# Shaping a helical minibinder against an NTF2 family protein

The target is a nuclear transport factor 2 family protein from Actinomycetes. The site is a largely nonpolar surface of loops and strands, with two arginines from a helix at one edge.

Target sequence: MPDIDELARGYLASWNESDPAARRALVDALWTDDARYADPIVSADGRQAIEDVMATAQRRFPGLVYRPAGKVDAHRHAARLTWELAPPGGPAVIIGLAVLITARDRLHRVYGFLDPVPVPVPVPVALPVGVSTAVPATAPATVPTGTLHQELNVDP

The starting binder, 63 residues in two helices: MSRKERALREIESALVELREWREQVRELRARNPEHSASLDRYLRAIEIAMEYNRARYREIARQ

Folding the sequences together gives this model.
């Protein structure tokens, strides 16, 4: 019997899977054939419609990945999964919650919610493709810990 | 088409889709005022995603 942590990992992996055939295979493996997904905007009945919701999200959020934001909290056949949508290695752009209801060891009903971001989301930092040289800041020599060292053009 | 050109076109397409989605959510909120708190969170998320994509577009275009 797949445990809820495996189902939650697979759930997020399906939202991150960019290959349509691989994504559909994940949906087929993880969801019941009569599964439903719903959030305040969309309701999707059955595996094909569910996969279509994921495909749409991929077109809307290029360069962002879904990742877990804490441990899955579960009891009986219900779990809640907090997740983040973020640049790889970067701060969350969107935070959400999925309520996962299982049947027959698979996802049967999922209800999606977005959460308010606890701190104002910073203006997105530039995430260049192929980062040019970033000169590490050197500690300044004379103030408590960070004295001004970097007035010179020294670079190792 | 280059990787840079594909990335820029992908971002442009995402911005078009996000703008259309924002209008759909605004319409839904107007028709469902009892759900406005939840729908406002979606509108904020769409705005954040659009700002992220605009910033990323500018950065890639500079390269």
């Amino acid at each position: 019997m797949p445990d809820i942590d495996e189902l939650a990992r697979g759930y997020l992996a399906s939202w991150n899977e960019s290959d349509p055939a691989a994504r559909r295979a994940l949906v087929d493996a993880l969801w019941t054939d009569d599964a439903r997904y719903a959030d305040p905007i969309v309701s999707a009945d059955g595996r094909q419609a569910i996969e279509d919701v994921m495909a749409t999200a991929q077109r809307r959020f290029p360069g962002l990945v879904y990742r877990p934001a804490g441990k899955v909290d579960a009891h009986r056949h219900a779990a809640r999964l907090t997740w983040e949508l973020a640049p790889p290695g970067g701060p969350a752009v969107i935070i959400g919650l999925a309520v996962l209801i299982t049947a027959r060891d698979r996802l049967h009903r999922v209800y999606g919610f977005l959460d308010p971001v606890p701190v104002p989301v910073p203006v997105p930092v530039a995430l260049p493709v192929g980062v040019s040289t970033a000169v590490p800041a050197t500690a300044p020599a004379t103030v408590p810990t960070g004295t001004l060292h970097q007035e010179l053009n020294v670079d190792p | 088409m280059s990787r840079k050109e594909r990335a820029l076109r992908e971002i442009e397409s995402a911005l078009v889709e996000l703008r259309e989605w924002r209008e759909q959510v605004r319409e839904l909120r107007a028709r469902n005022p009892e759900h406005s708190a939840s729908l406002d969170r979606y509108l904020r998320a769409i705005e954040i995603a659009m700002e992220y994509n605009r910033a990323r577009y500018r950065e890639i275009a500079r390269q």

At the outset, binder helix 1 lies against target I41 and R59 to P62, while helix 2 reaches P40, V93, I94 and L114 to P116. Every structure and binding effect here is computed, not measured. Each trial mutates the incumbent, the best design so far, and its mutations carry forward only if the variant takes over.

## Trial 1

Introducing L28V+R41G+R56H sharply lowers the predicted affinity. Binder R41 hydrogen bonds to the backbone of target L114 and lies along D115 and P116, whereas glycine only grazes L114. V28 still meets target I41, and R56 has little contact to lose. The likeliest cause is R41G, which removes an interface side chain and puts a flexible residue into a helix.

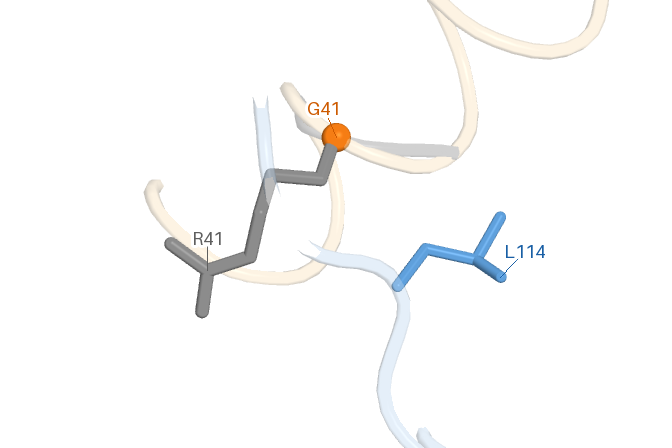
R41G beside target L114, with the old side chain in gray, the new in orange and the target in blue. The close-ups each come from a single predicted structure, whose polar contacts are dashed; a bond that most other predictions lack is treated as absent in the text.

## Trial 2

The modeled complex suggests that S2T+R3P+E10Q leaves binding about where it is. Binder positions 2 and 3 have no lasting contact with the target in either form. E10 rests on target P62, and Q10 only brushes it as the binder shifts, so the charge here seems dispensable. The starting design remains the incumbent.

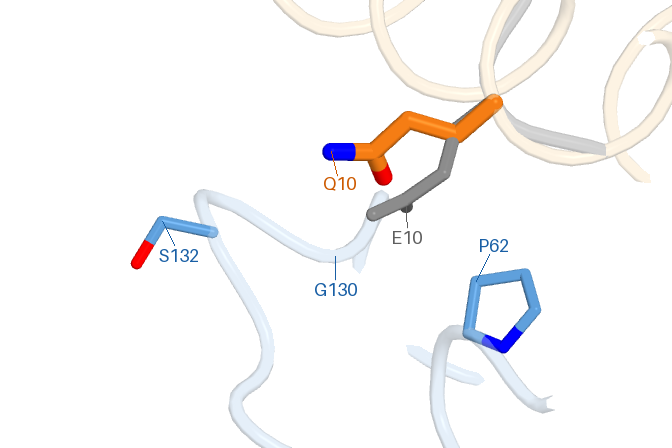
E10Q with target P62, G130 and S132.

## Trial 3

The prediction places E17L+L18K+R41T far below the incumbent. The variant cannot be placed reliably, so we have only the old contacts to go on. Leucine cannot keep binder E17's salt bridge to target R59, K18 brings a positive charge toward target R60 and F61, and threonine lacks R41's reach to target L114. Any of these could contribute.

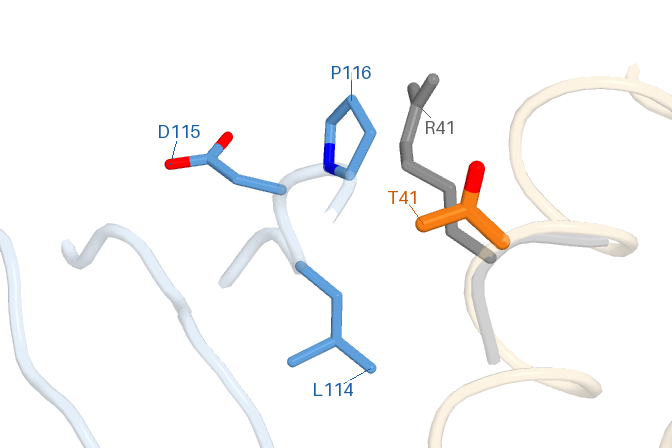
R41T overlaid on the incumbent's pose, with target L114, D115 and P116.

## Trial 4

For this binder, I48N+A49L+E51S is predicted to hinder binding. L49 adds target V93 and I94 to alanine's contact with F61, but polar N48 only skims V93, where isoleucine sits firmly. Binder position 51 stays out of the interface. Lost nonpolar packing at 48 may outweigh the gain at 49, or the larger leucine may itself displace the helix.

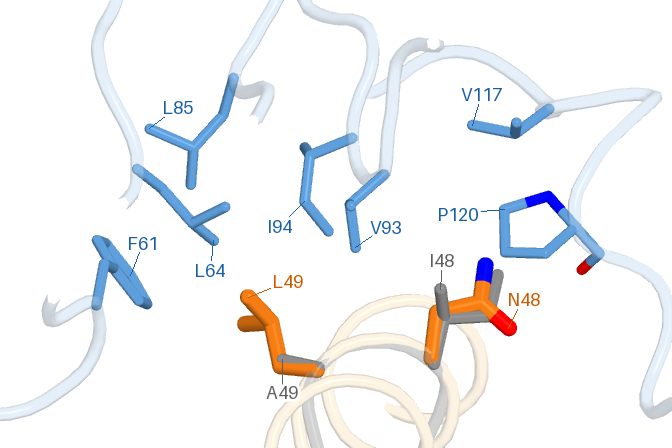
A49L and I48N among target F61, V93, I94 and V117.

## Trial 5

W21D+V25G+Q63L makes the computed binding weaker. Binder D21 trades tryptophan's packing against target R60 and F61 for a salt bridge to R60. G25 lets go of target I41, L63 of V129, and binder Y42 slips off target D39 and P40. Binder E17 also pairs with R60, but these new charge pairs apparently do not repay the lost packing.

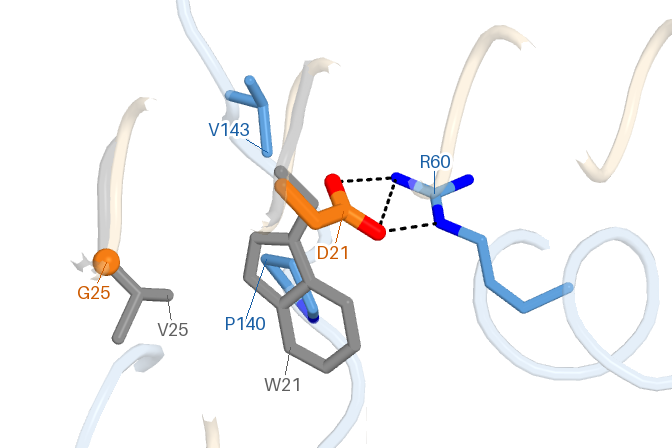
W21D and V25G with target R60, P140 and V143.

## Trial 6

In predicted binding, L18M+V25I+I48S leaves the binder far inferior to the incumbent. M18 and I25 keep their predecessors' partners, while S48 nearly loses target V93. The binder moves, breaking its R41 hydrogen bond to target L114 and its E10 contact with P62. Together with trial 4, this suggests that a polar residue suits position 48 poorly, though neither trial isolates it.

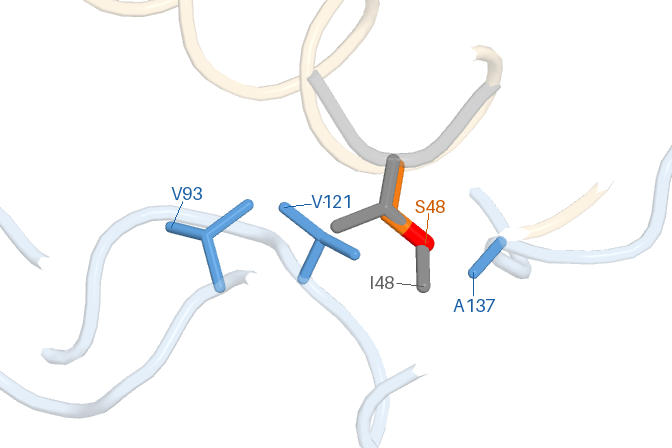
I48S with target V93, V121 and A137.

## Trial 7

Putting R41W+Y52V+N53W into the binder greatly reduces its modeled affinity. W41 still covers target L114 to P116 but loses the backbone hydrogen bond. Binder Y52 spans target L64, P87 and P124; in the variant, V52 and W53 both settle on P62, and the binder adopts a different orientation. Losing the tyrosine's broad ring may remove an anchor for helix 2.

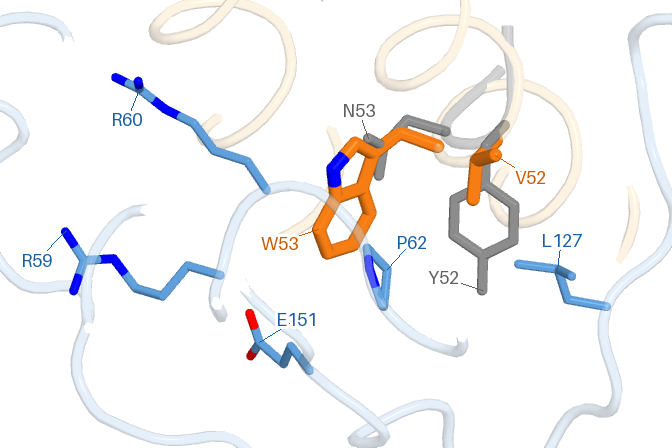
Y52V and N53W near target R59, R60 and P62.

## Trial 8

The model suggests that W21M+N53F+E59Q tightens binding, and this variant becomes the incumbent. Where binder N53 hardly reaches the target, F53 nestles against F61, P62 and L64, a nonpolar patch well suited to a phenyl ring. Flexible M21 keeps target R60 and exchanges F61 for I41, while Q59 lightly touches the stretch from V123 to L127.

As the binder resettles, its R41 swaps the backbone hydrogen bond for a salt bridge with target D115, and its R44 meets P116. F53 is an attractive explanation, but the gain belongs to the three mutations together.

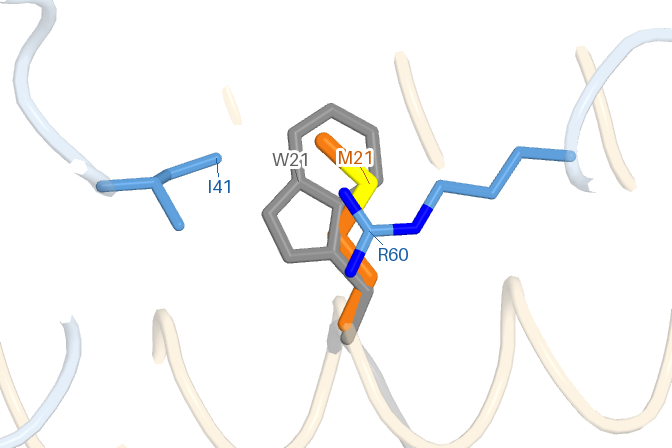
W21M with target I41 and R60.

## Trial 9

M21Y+L39V+A49F ranks far below the incumbent in the computation. Binder Y21 loses target I41, which V39 picks up in a different binding arrangement. F49 now occupies target F61, P62 and L64, the very patch that binder F53 uses in the incumbent. Two rings a helical turn apart may be competing for one surface.

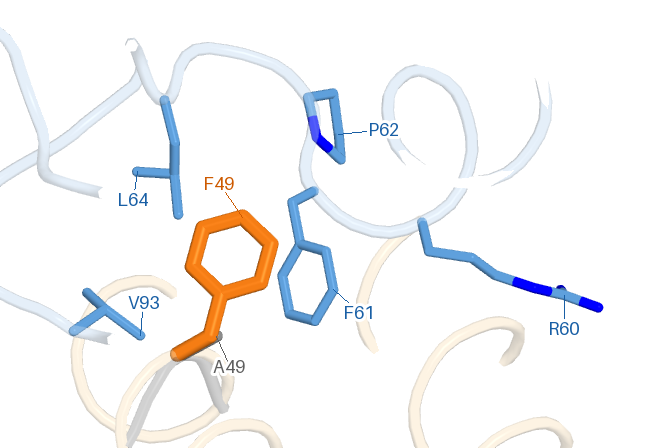
A49F among target R60, F61, P62, L64 and V93.

## Trial 10

V25I+N32F+I48A is expected to hinder binding severely, and no dependable complex emerges. In the incumbent, binder I48 lies against target P116 and V117, which alanine is probably too short to cover. I25 adds a branched side chain next to target I41, and F32 places a nonpolar ring on a loop outside the interface. Their shares of the loss cannot be separated.

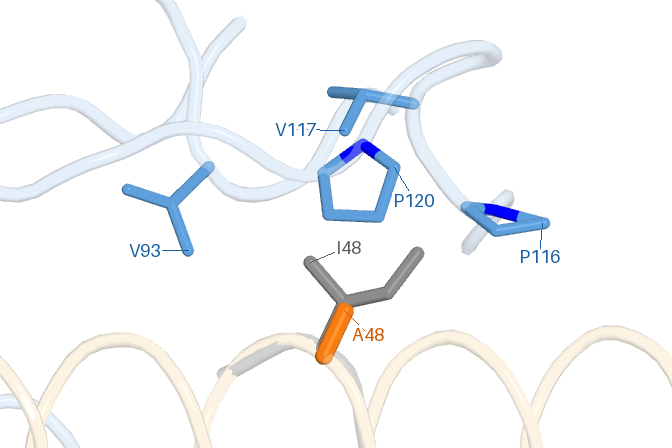
I48A overlaid on the incumbent's pose, with target V93, P116 and V117.

## Trial 11

K4R+E17Q+A45V makes essentially no difference to predicted binding. Binder V45 extends alanine's contact with target P116 to I94, L114 and D115. Q17 leans on target R59 but gives up the salt bridge, and R4 has no stable partner. Better packing may be offsetting a lost charge pair. None of these mutations is kept.

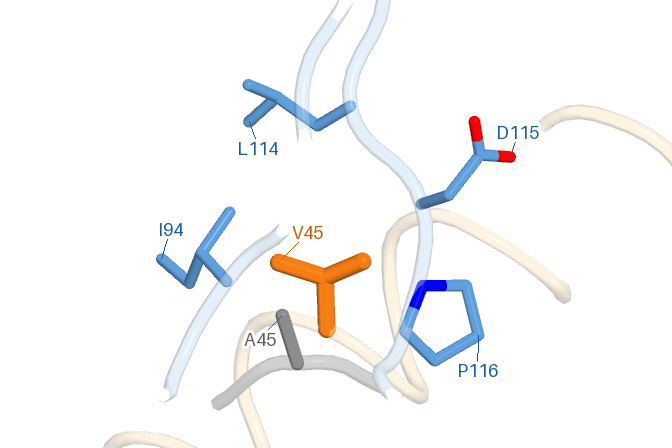
A45V with target I94, L114, D115 and P116.

## Trial 12

As a binder, K4Y+E17W+Q24L is predicted to be far inferior to the incumbent. Its position on the target is too uncertain to read new contacts. Binder K4 and Q24 are marginal in the incumbent, whereas E17 pairs with target R59 and rests on R60. Since the variant with neutral glutamine holds level, tryptophan's bulk is a better suspect than loss of charge alone.

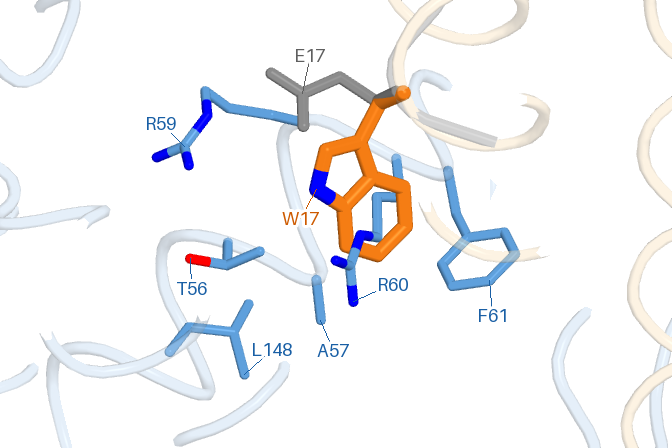
E17W overlaid on the incumbent's pose, near target R59, R60 and F61.

## Trial 13

Introducing K4R+V25L+Y42F leaves the computed affinity roughly unchanged, so the incumbent stays. Binder L25 maintains contact with target I41, and F42 keeps P40, I41 and L114 while losing F113. The tyrosine hydroxyl therefore looks unnecessary. New salt bridges, from binder E17 to target R60 and binder R22 to target D155, bring no evident net benefit.

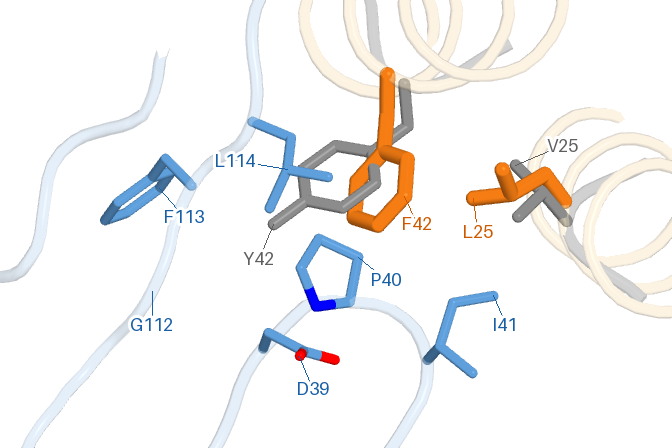
Y42F and V25L with target P40, I41, F113 and L114.

## Trial 14

Modeling suggests that A7M+Q24D+Q59I greatly loosens binding, leaving no trustworthy placement. The three original residues only graze the target: A7 at V129, Q24 at R60, and Q59 around V123 to L127. Aspartate is a poor helix former, but the contacts do not explain a loss this large.

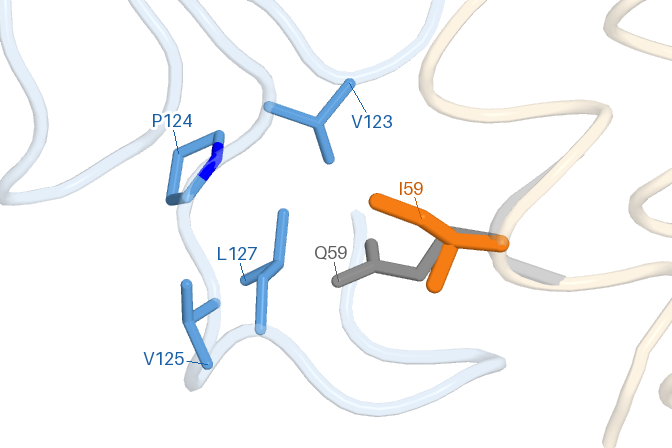
Q59I overlaid on the incumbent's pose, with target V123, P124, V125 and L127.

## Trial 15

The calculation puts A14W+Y42M+Q63V far below the incumbent, without a well-defined complex. Binder A14 sits against target P62, where there may be no room for an indole. M42 replaces a ring that covers target P40, I41, F113 and L114, although it remains nonpolar, and Q63 is peripheral. Crowding at position 14 is plausible but unproven.

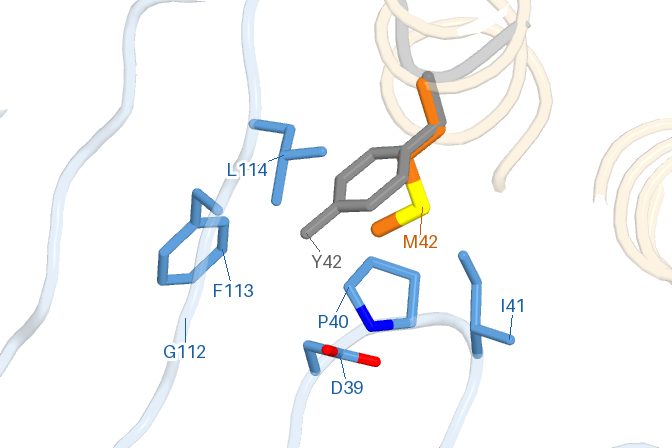
Y42M overlaid on the incumbent's pose, with target P40, I41, F113 and L114.

## Trial 16

For this binder, R3A+I48E+F53R strongly hinders predicted binding. No convincing complex is found, but the old contacts suggest why. Binder I48 faces target P116 and V117, and F53 faces F61, P62 and L64. Charged replacements would have to shed water against nonpolar surfaces that offer little in return. Binder R3 scarcely reaches the target.

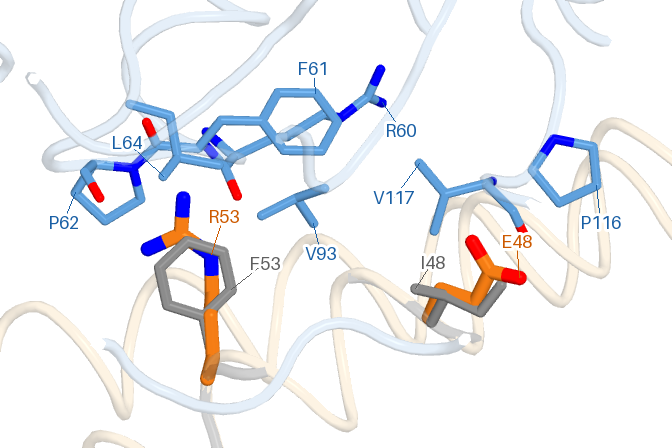
F53R and I48E overlaid on the incumbent's pose, with target F61, P62, L64, P116 and V117.

## Trial 17

In modeled binding, E10Q+V25A+Y42M makes the binder superior to the incumbent, and all three mutations are kept. Binder M42 holds target P40, I41 and L114, Q10 stays on P62, and A25 largely withdraws from I41.

The binder shifts, so that its Q24 hydrogen bonds to the backbone of target I41, while its E17 and L18 gain packing against R59 and R60, respectively. Smaller side chains at 25 and 42 may let helix 1 settle closer, though no single mutation can be credited. Y42M also appears in trial 15, so that loss probably reflects its companions.

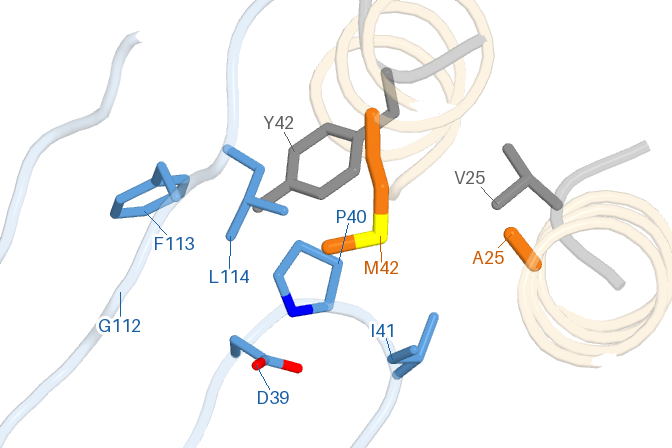
Y42M and V25A with target P40, I41, F113 and L114.

## What this target wants from a binder

The best design comes from trial 17 and is predicted to bind far better than the start, with a confidently modeled interface. It carries E10Q+W21M+V25A+Y42M+N53F+E59Q.

Final sequence: MSRKERALRQIESALVELREMREQARELRARNPEHSASLDRMLRAIEIAMEYFRARYRQIARQ

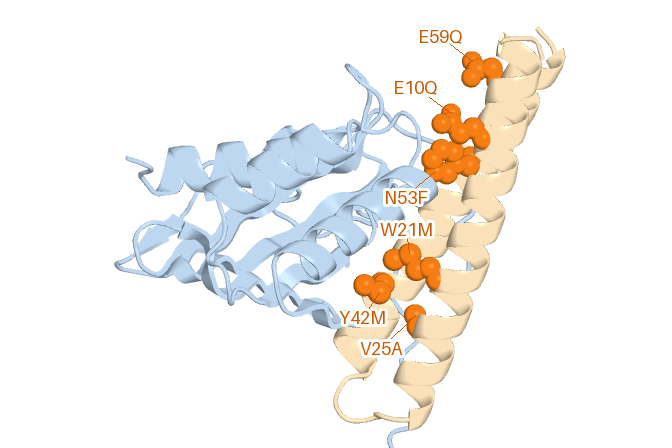
The final complex, with the target pale blue, the binder pale orange and side chains that differ from the start as orange spheres.

The predictions favor a nonpolar face on binder helix 2: methionine at 42 against target P40, I41 and L114; isoleucine at 48 against P116 and V117; and aromatic rings at 52 and 53 over F61, P62, L64, P87 and V93. Between them, alanine suits 49, and 45 accepts alanine or valine. At the edge, binder R41 pairs with target D115.

On helix 1, they favor a small residue at 14 beside target P62, with binder L18 and M21 lying along target R60 and reaching F61 and I41. Polar residues finish the rim: binder E17 against target R59, and binder Q24 at the I41 backbone.

The predictions argue against polar or shortened side chains at 48, charge at 18, 21 or 53, large rings at 14, 17 or 49, glycine within the helices, and replacing R41. Because every trial changes several residues together, these preferences are inferences, firmest at 41 and 48, where different replacements repeatedly accompany weaker predicted binding.